A minibinder for a fission yeast glutathione S-transferase domain

The starting design is a 64-residue minibinder that lays an N-terminal loop and two helices against a mostly helical target, the C-terminal domain of the putative glutathione S-transferase C1183.02 from Schizosaccharomyces pombe. All structures and outcomes here come from computed predictions, and no affinity has been measured.

Target sequence: NEVEEAEMLKWMCFINFDIVTPQNVRPWVGMFRGNIPYEEKPFKESATRAIDSLKIPNELVKDRTYLVGDRFTLADLFFGSLLRIFFNSIIDEKTRKELPHLTRYYITMFHQAKLETYFPLELPLTVT

Starting binder: SSYYLDDYSPEELKKIFLKTEKAFDKFFTVFDIVISKNPDELTDEELEEFFEAHAEIMEAALDQ

The two are predicted to dock like this:
């Protein structure tokens, strides 16, 4: 319905404009992907900012399985596709313990979307 | 509506997921190459490119 569709778009905008920001994604993403030379200090500082920004959605998903109502929507798949990038790169075991609700949300979404059939669920123990 | 994914097959979900992930991947690649390492000093042009890249991500997800 229109209310749920508006809520879906609101979540997708939040993700795009509050999580995927210049402050949160660079330079660590470029370093991790091999597009620019690795430098430890700027990598860790930017990764820390990204992880800090995830504390807000970590609390927002504390008591819910899906972002919108009780249904799997495009908002969940959209967020999951972004989260896979973060969880496969800068979110290690220590950080997952700091983001327990988001970690549970991500793993649940990954299994409900049947993505393990096509992609390994990669949860690194440590981030270098 | 097209936004509800309850009845989508795993293959359909994979397709949307991959398209969306590729859009994020393209965005990060363009972003790393085009803009400065200091995010607080982005120009108006860089901000426009940033928002256009986000629009592409949204379109990839919405187009299925």
């Amino acid at each position: 319905n229109e209310v749920e569709e508006a809520e879906m778009l609101k979540w997708m905008c939040f993700i795009n404009f509050d999580i995927v920001t210049p402050q949160n994604v660079r330079p660590w993403v470029g370093m991790f992907r091999g597009n620019i030379p690795y430098e430890e200090k700027p990598f860790k500082e930017s990764a820390t900012r990204a992880i800090d920004s995830l504390k807000i959605p970590n609390e927002l998903v504390k008591d819910r399985t899906y972002l919108v109502g009780d249904r799997f929507t495009l908002a969940d798949l959209f967020f999951g596709s972004l989260l896979r990038i973060f969880f496969n790169s800068i979110i290690d075991e220590k950080t997952r313990k700091e983001l327990p609700h988001l970690t549970r949300y991500y793993i649940t979404m990954f299994h409900q979307a049947k993505l393990e059939t096509y992609f390994p669920l990669e949860l690194p123990l440590t981030v270098t | 509506s097209s936004y509800y994914l309850d009845d989508y097959s795993p293959e359909e979900l994979k397709k949307i997921f991959l398209k969306t992930e590729k859009a994020f991947d393209k965005f990060f690649t363009v972003f790393d190459i085009v803009i400065s390492k200091n995010p607080d000093e982005l120009t108006d042009e860089e901000l426009e490119e940033f928002f256009e890249a986000h629009a592409e991500i949204m379109e990839a997800a919405l187009d299925q």

In the binder's loop, Tyr3 and Leu5 form backbone hydrogen bonds with target Leu74 and Phe72. The first helix sets Phe17, Phe24 and Phe28 along a hydrophobic stretch that includes target Leu77, Phe78, Leu82 and Ile85, with arginines at its edge. The second helix reaches target Met12, Asn16 and Phe78. Each mutant is built on, and compared with, the best design so far, which we call the template.

E21I is worth a look, because it is predicted to impair binding. Binder Glu21, in the first helix, forms a salt bridge with target Arg84. Isoleucine offers that arginine no charged partner, and the mutant cannot be placed reliably on the target, which suggests that the bridge matters. Glu21 stays.

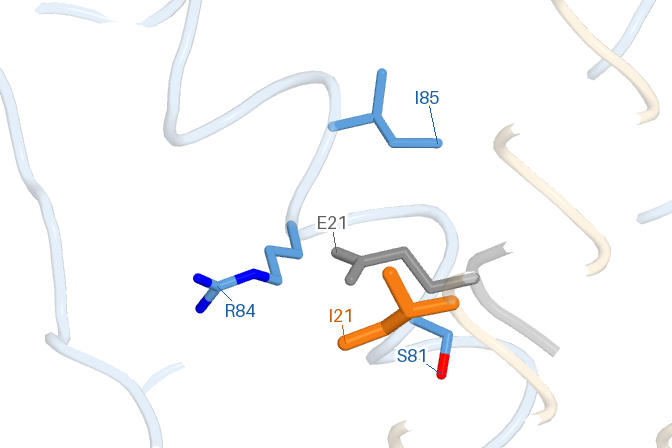
E21I, with the old side chain in gray, the new one in orange, and target Ser81, Arg84 and Ile85 in blue. These views use one predicted model apiece and draw its polar contacts as dashes; the text counts only contacts that most of the models share.

After E11P, L13Q, K37R and F51K together, the predicted affinity is lower. In the template, binder Leu13 rests on target Phe72 and Ala113, and binder Phe51 on target Phe17, while Glu11 and Lys37 only graze the target. The mutant has no dependable pose. Making hydrophobic contacts polar could explain this, as could putting proline in a helix, but we cannot separate the effects.

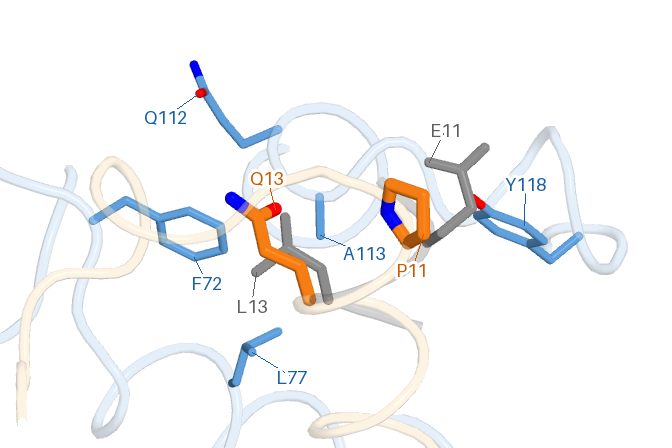
L13Q and E11P, with target Phe72, Leu77, Ala113 and Tyr118.

It seems that F17K, L18E and F24M, when placed in the template, are unfavorable to modelled binding. All lie in the first helix. Binder Phe17 nestles among target Leu77, Gly80, Leu115 and Phe119, Leu18 touches target Phe119, and Phe24 covers target Phe78, Leu82 and Ile85. No clear binding mode emerges. A lysine charge in the hydrophobic site of Phe17 is a plausible cause, though it is not tested alone.

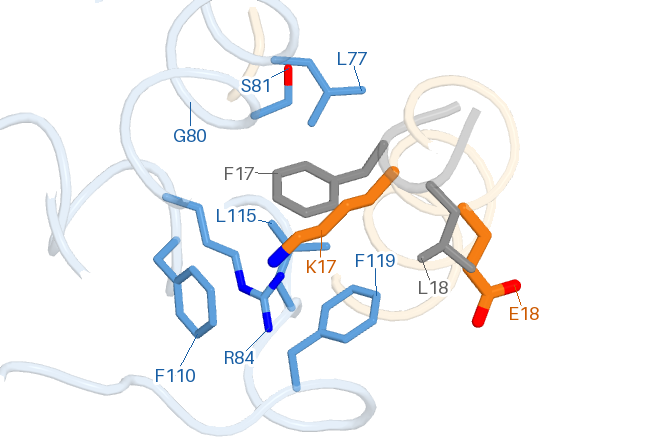
F17K and L18E laid onto the template's pose, with target Leu77, Arg84, Leu115 and Phe119.

L5E deserves attention, because it weakens predicted binding. Besides its backbone hydrogen bond, binder Leu5 packs against target Phe72, Thr73, Leu74 and Leu77. With glutamate the binder's placement becomes uncertain, probably because burying a carboxylate among these largely nonpolar neighbors is costly.

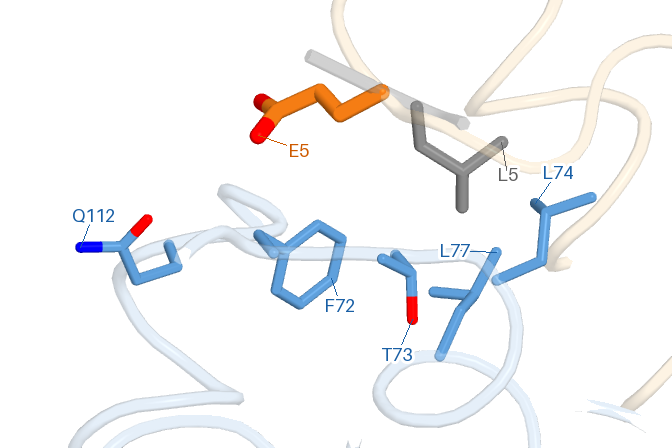
L5E, with target Phe72, Thr73, Leu74 and Leu77.

With L42Y and A61L, the computed affinity falls. Binder Leu42, in the loop between the helices, has no lasting contact with the target, whereas Ala61 in the second helix fits against target Leu74 and Phe78. Leucine may be too large for that space, but the mutant yields no trustworthy structure, and the tyrosine could also contribute.

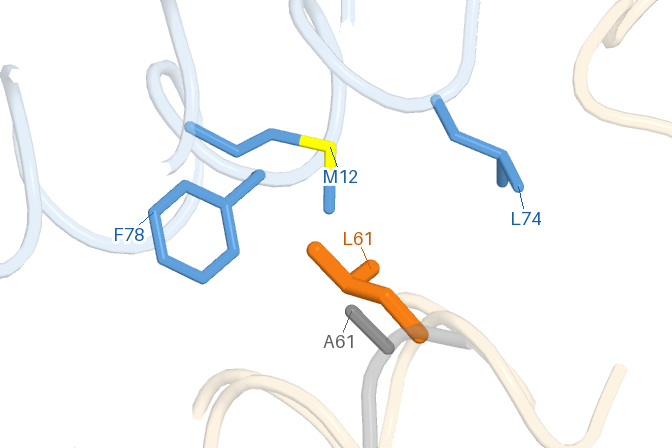
A61L, with target Met12, Leu74 and Phe78.

N38E appears inconsequential for predicted binding. Binder Asn38, in the connecting loop, only brushes target Arg26, and glutamate finds no steady partner despite its complementary charge. Elsewhere, binder Phe17 loses touch with target Phe119, and binder His54 loses its hydrogen bond to the backbone of target Asn16, at no evident cost. The starting design remains the template.

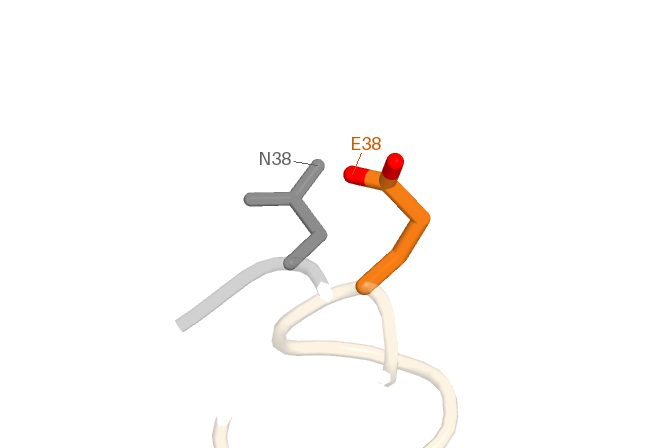
N38E, with the old binder laid onto the new pose and no target residue close enough to draw.

K14V with F17Q is instructive, because the pair is predicted to impair binding. Binder Lys14 lies against target Tyr118, a helical turn from where Phe17 sits among target Leu77, Leu115 and Phe119. The mutant has no convincing pose. Once again a polar replacement for Phe17 accompanies a loss, suggesting that this site needs a hydrophobic group, although K14V may share the responsibility.

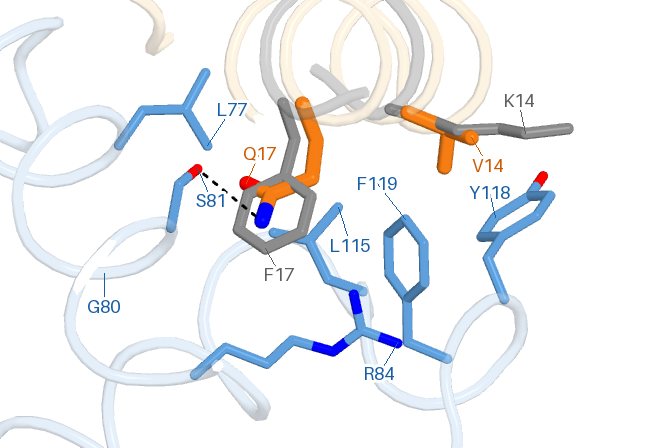
F17Q and K14V, with target Leu77, Leu115, Tyr118 and Phe119.

After D25L, the predicted affinity is higher. Binder Asp25, in the first helix, forms a salt bridge with target Arg33. Leucine gives up the bridge but still lies against the arginine, and it also reaches target Ile85, so nonpolar packing seems more valuable here than the charge pair. Binder Glu11 and His54 gain hydrogen bonds to target Tyr118 and Asn16, while binder Phe24 and Asp32 lose packing against target Ile85 and Gly30. D25L is carried forward.

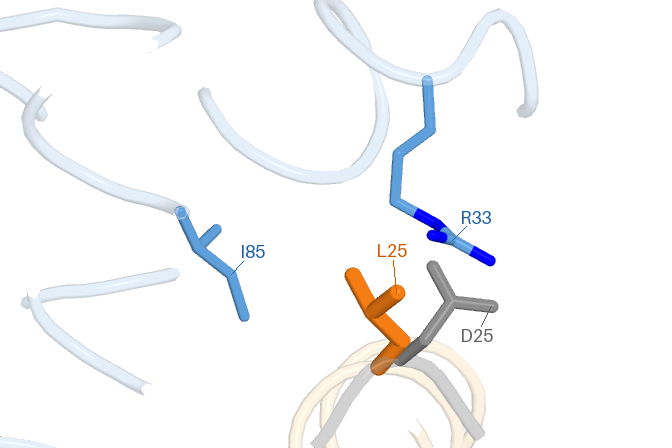
D25L, with target Arg33 and Ile85.

Placed in this template, F31Q seems to make little difference to modelled binding. Binder Phe31, late in the first helix, touches target Thr21, Pro22 and Val25. Glutamine keeps Pro22 and Val25 and exchanges Thr21 for Arg26, which suggests that an aromatic ring is dispensable here. The template is unchanged.

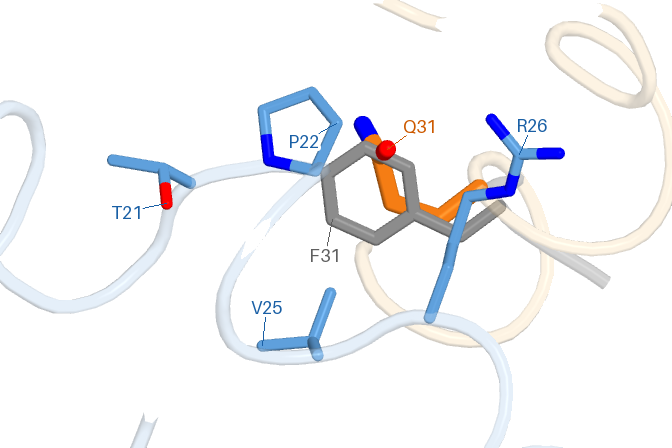
F31Q, with target Thr21, Pro22, Val25 and Arg26.

L13V with A61V is worth a look, because the pair improves predicted binding. Binder residue 13 keeps its contact with target Ala113 and shifts from target Phe72 to Leu77. Binder Ala61 touches only target Phe78 in this template, whereas valine also reaches Met12 and Leu74, perhaps filling a space that leucine would crowd. The N-terminal loop also adjusts, bringing binder Tyr8 against target Leu74. Neither substitution can be credited alone, and both are kept.

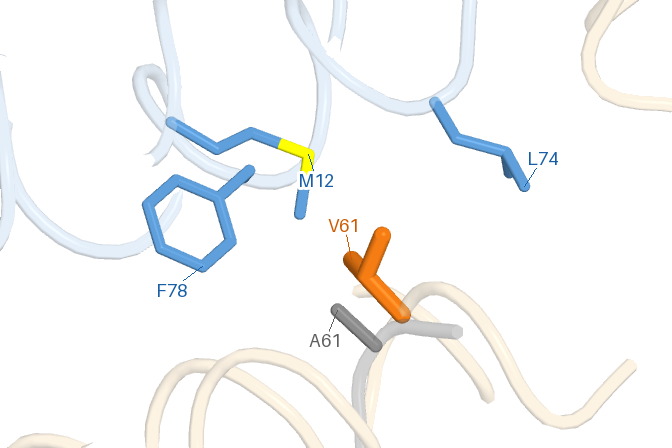
A61V, with target Met12, Leu74 and Phe78.

After F31Q is tried again, now alongside Val13 and Val61, the computed affinity is higher. Binder Phe31 contacts target Pro22, Val25 and Arg26, while glutamine retains only Pro22. The neighboring binder Asp32 trades a hydrogen bond to the backbone of target Gly30 for a salt bridge with Arg26. Removing the ring may free the arginine to pair, but the contacts do not show why this happens only in the newer template. Gln31 is kept.

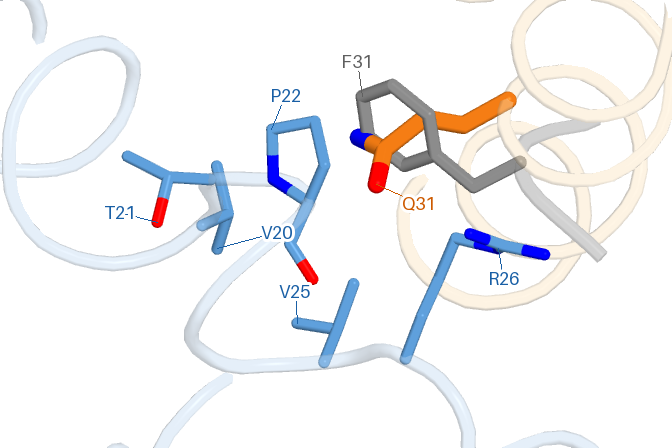
F31Q, with target Val20, Pro22, Val25 and Arg26.

It seems that L5V, D7E, F24Y and N38E together are favorable to predicted binding. Binder Val5 preserves the contacts of leucine, and loop residues 7 and 38 have no steady target partner before or after. Binder Tyr24 keeps the phenylalanine's packing on target Val20, Phe78 and Leu82, adds Ser81 and Ile85, and hydrogen bonds to the backbone of Phe78. The backbone of binder Phe17 also gains a hydrogen bond to target Ser81. The tyrosine is the likeliest contributor, though that is an inference, and all four enter the template.

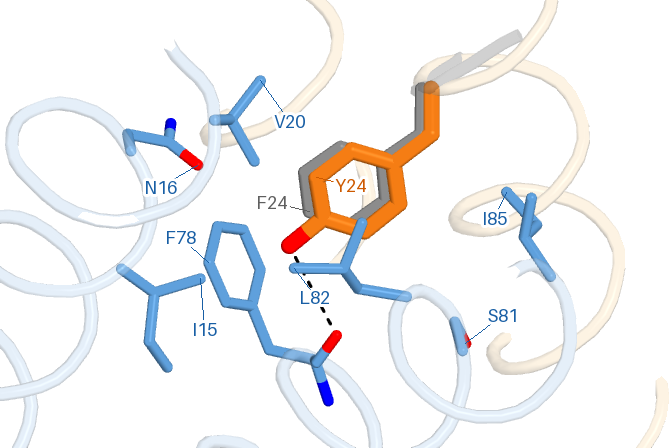
F24Y, with target Val20, Phe78, Ser81, Leu82 and Ile85.

S2Q with F27A merits attention, because the pair is expected to weaken binding. Binder residue 2 hardly reaches target Leu74 in either form. Binder Phe27, in the first helix, leans on target Val20, and alanine is too short to do so. The bridge from binder Asp32 to target Arg26 also disappears. These losses may outweigh gains such as binder Phe28 meeting target Ile85, and neither substitution is kept.

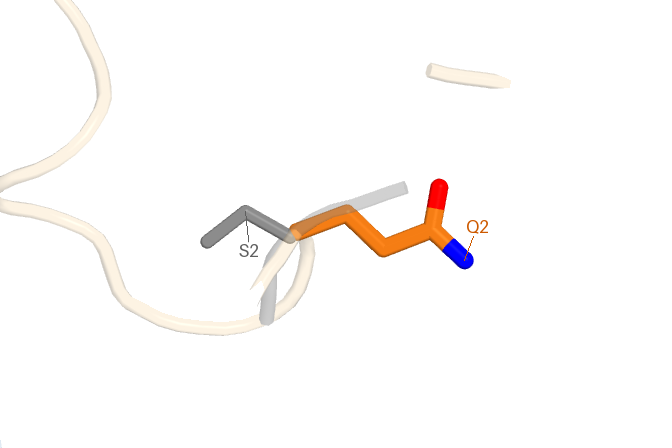
S2Q, with no target residue close enough to draw.

Following D6E, T29D and A53S, the predicted affinity rises. Binder Glu6 maintains the loop's salt bridge with target Arg71, and residue 53 in the second helix still has no steady target contact. Binder Thr29, in the first helix, only skims target Arg33 and Asn35, whereas aspartate forms a salt bridge with the former and a hydrogen bond with the latter. This plausibly explains the gain, since Arg33 recovers an acidic partner while binder Leu25 keeps its packing. All three are carried forward.

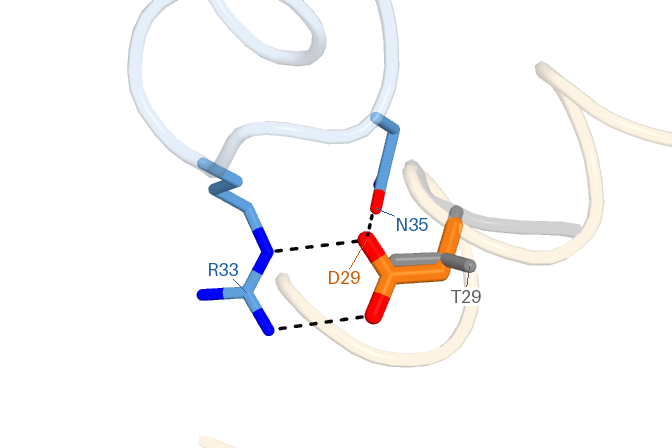
T29D, with target Arg33 and Asn35.

V5A, Y24I and H54S, when placed in the template, appear strongly unfavorable to modelled binding. Binder Ala5 keeps the backbone hydrogen bond but no longer reaches target Leu74. Binder Ile24 loses target Val20 and Phe78, including the tyrosine's hydrogen bond. Binder His54 rests on target Phe17, while serine merely grazes target Asn16. Shrinking side chains in the loop and both helices probably removes too much packing for new hydrogen bonds from binder Gln31 and Asp32 to compensate.

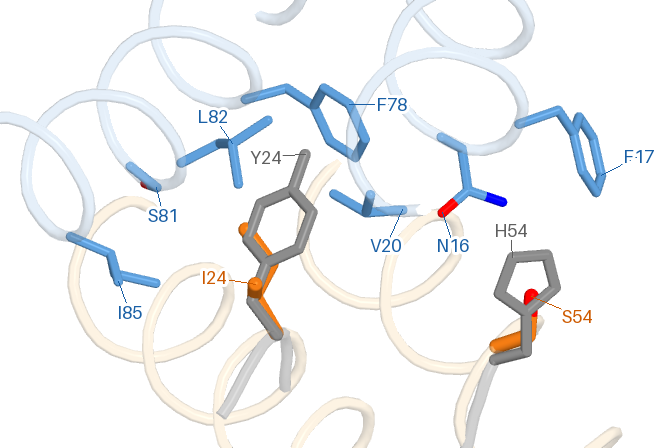
Y24I and H54S, with target Asn16, Phe17, Val20, Phe78 and Leu82.

L18E is worth a look, because it leaves predicted binding about where it was. Glutamate lies against target Phe119 as binder Leu18 does, perhaps using its methylene groups while its charge stays in water. This hints that the earlier loss with F17K, L18E and F24M comes from the other substitutions, although the template has since changed. Leu18 stays.

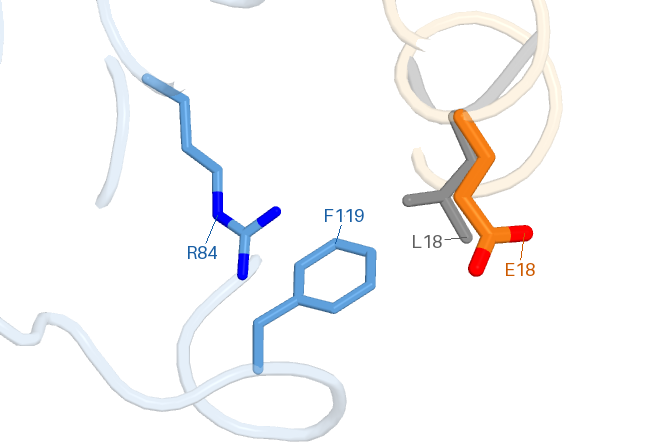
L18E, with target Arg84 and Phe119.

After K14R, E21P, L25E and I35Q, the computed affinity is far lower. In the template's first helix, Lys14 touches target Tyr118, Glu21 pairs with target Arg84, Leu25 covers target Arg33 and Ile85, and Ile35 meets target Pro22 and Arg26. The mutant cannot be positioned with confidence. A mid-helix proline that also removes a salt bridge is an obvious suspect, but polar residues at 25 and 35 may add to the damage.

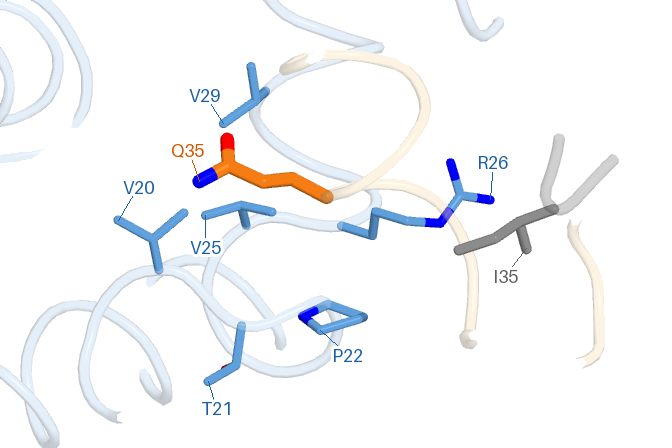
I35Q laid onto the template's pose, with target Pro22, Val25, Arg26 and Val29.

The best design overall carries L5V, D6E, D7E, L13V, F24Y, D25L, T29D, F31Q, N38E, A53S and A61V. Its interface is modelled with confidence, and it is predicted to bind far better than the starting design.

Final binder: SSYYVEEYSPEEVKKIFLKTEKAYLKFFDVQDIVISKEPDELTDEELEEFFESHAEIMEAVLDQ

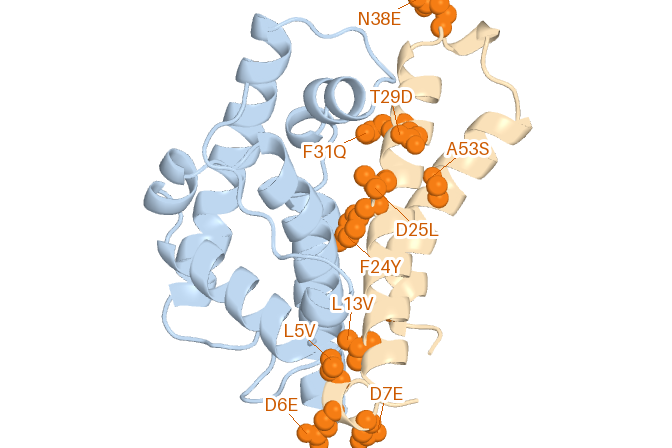
The final complex, with the target in pale blue, the binder in pale orange and side chains that differ from the start as orange spheres.

Against this target, the predictions favor a closely fitted hydrophobic center. That means phenylalanine at binder position 17 and an aromatic residue at 24, where tyrosine can also bond to the backbone of target Phe78. It also means leucine at 25 against target Ile85, with binder Phe27 and Phe28 retained over target Val20. Modest nonpolar side chains suit positions 5, 13 and 61, and valine serves at each.

Around that center, the predictions favor acidic residues at binder positions 6, 21, 29 and 32, facing target Arg71, Arg84, Arg33 and Arg26 respectively. Placement matters, since an acid does less well than leucine at 25 and adds nothing by itself at 18 or 38. Glutamine can help at 31, depending on the rest of the binder.

The clearest things to avoid are an acid at position 5 and loss of the glutamate at 21. The combined mutants also argue, less directly, against polar residues at 13 and 17, proline in the first helix, a bulky side chain at 61, and trimming the side chains at 5, 24, 27 and 54 until they lose their packing.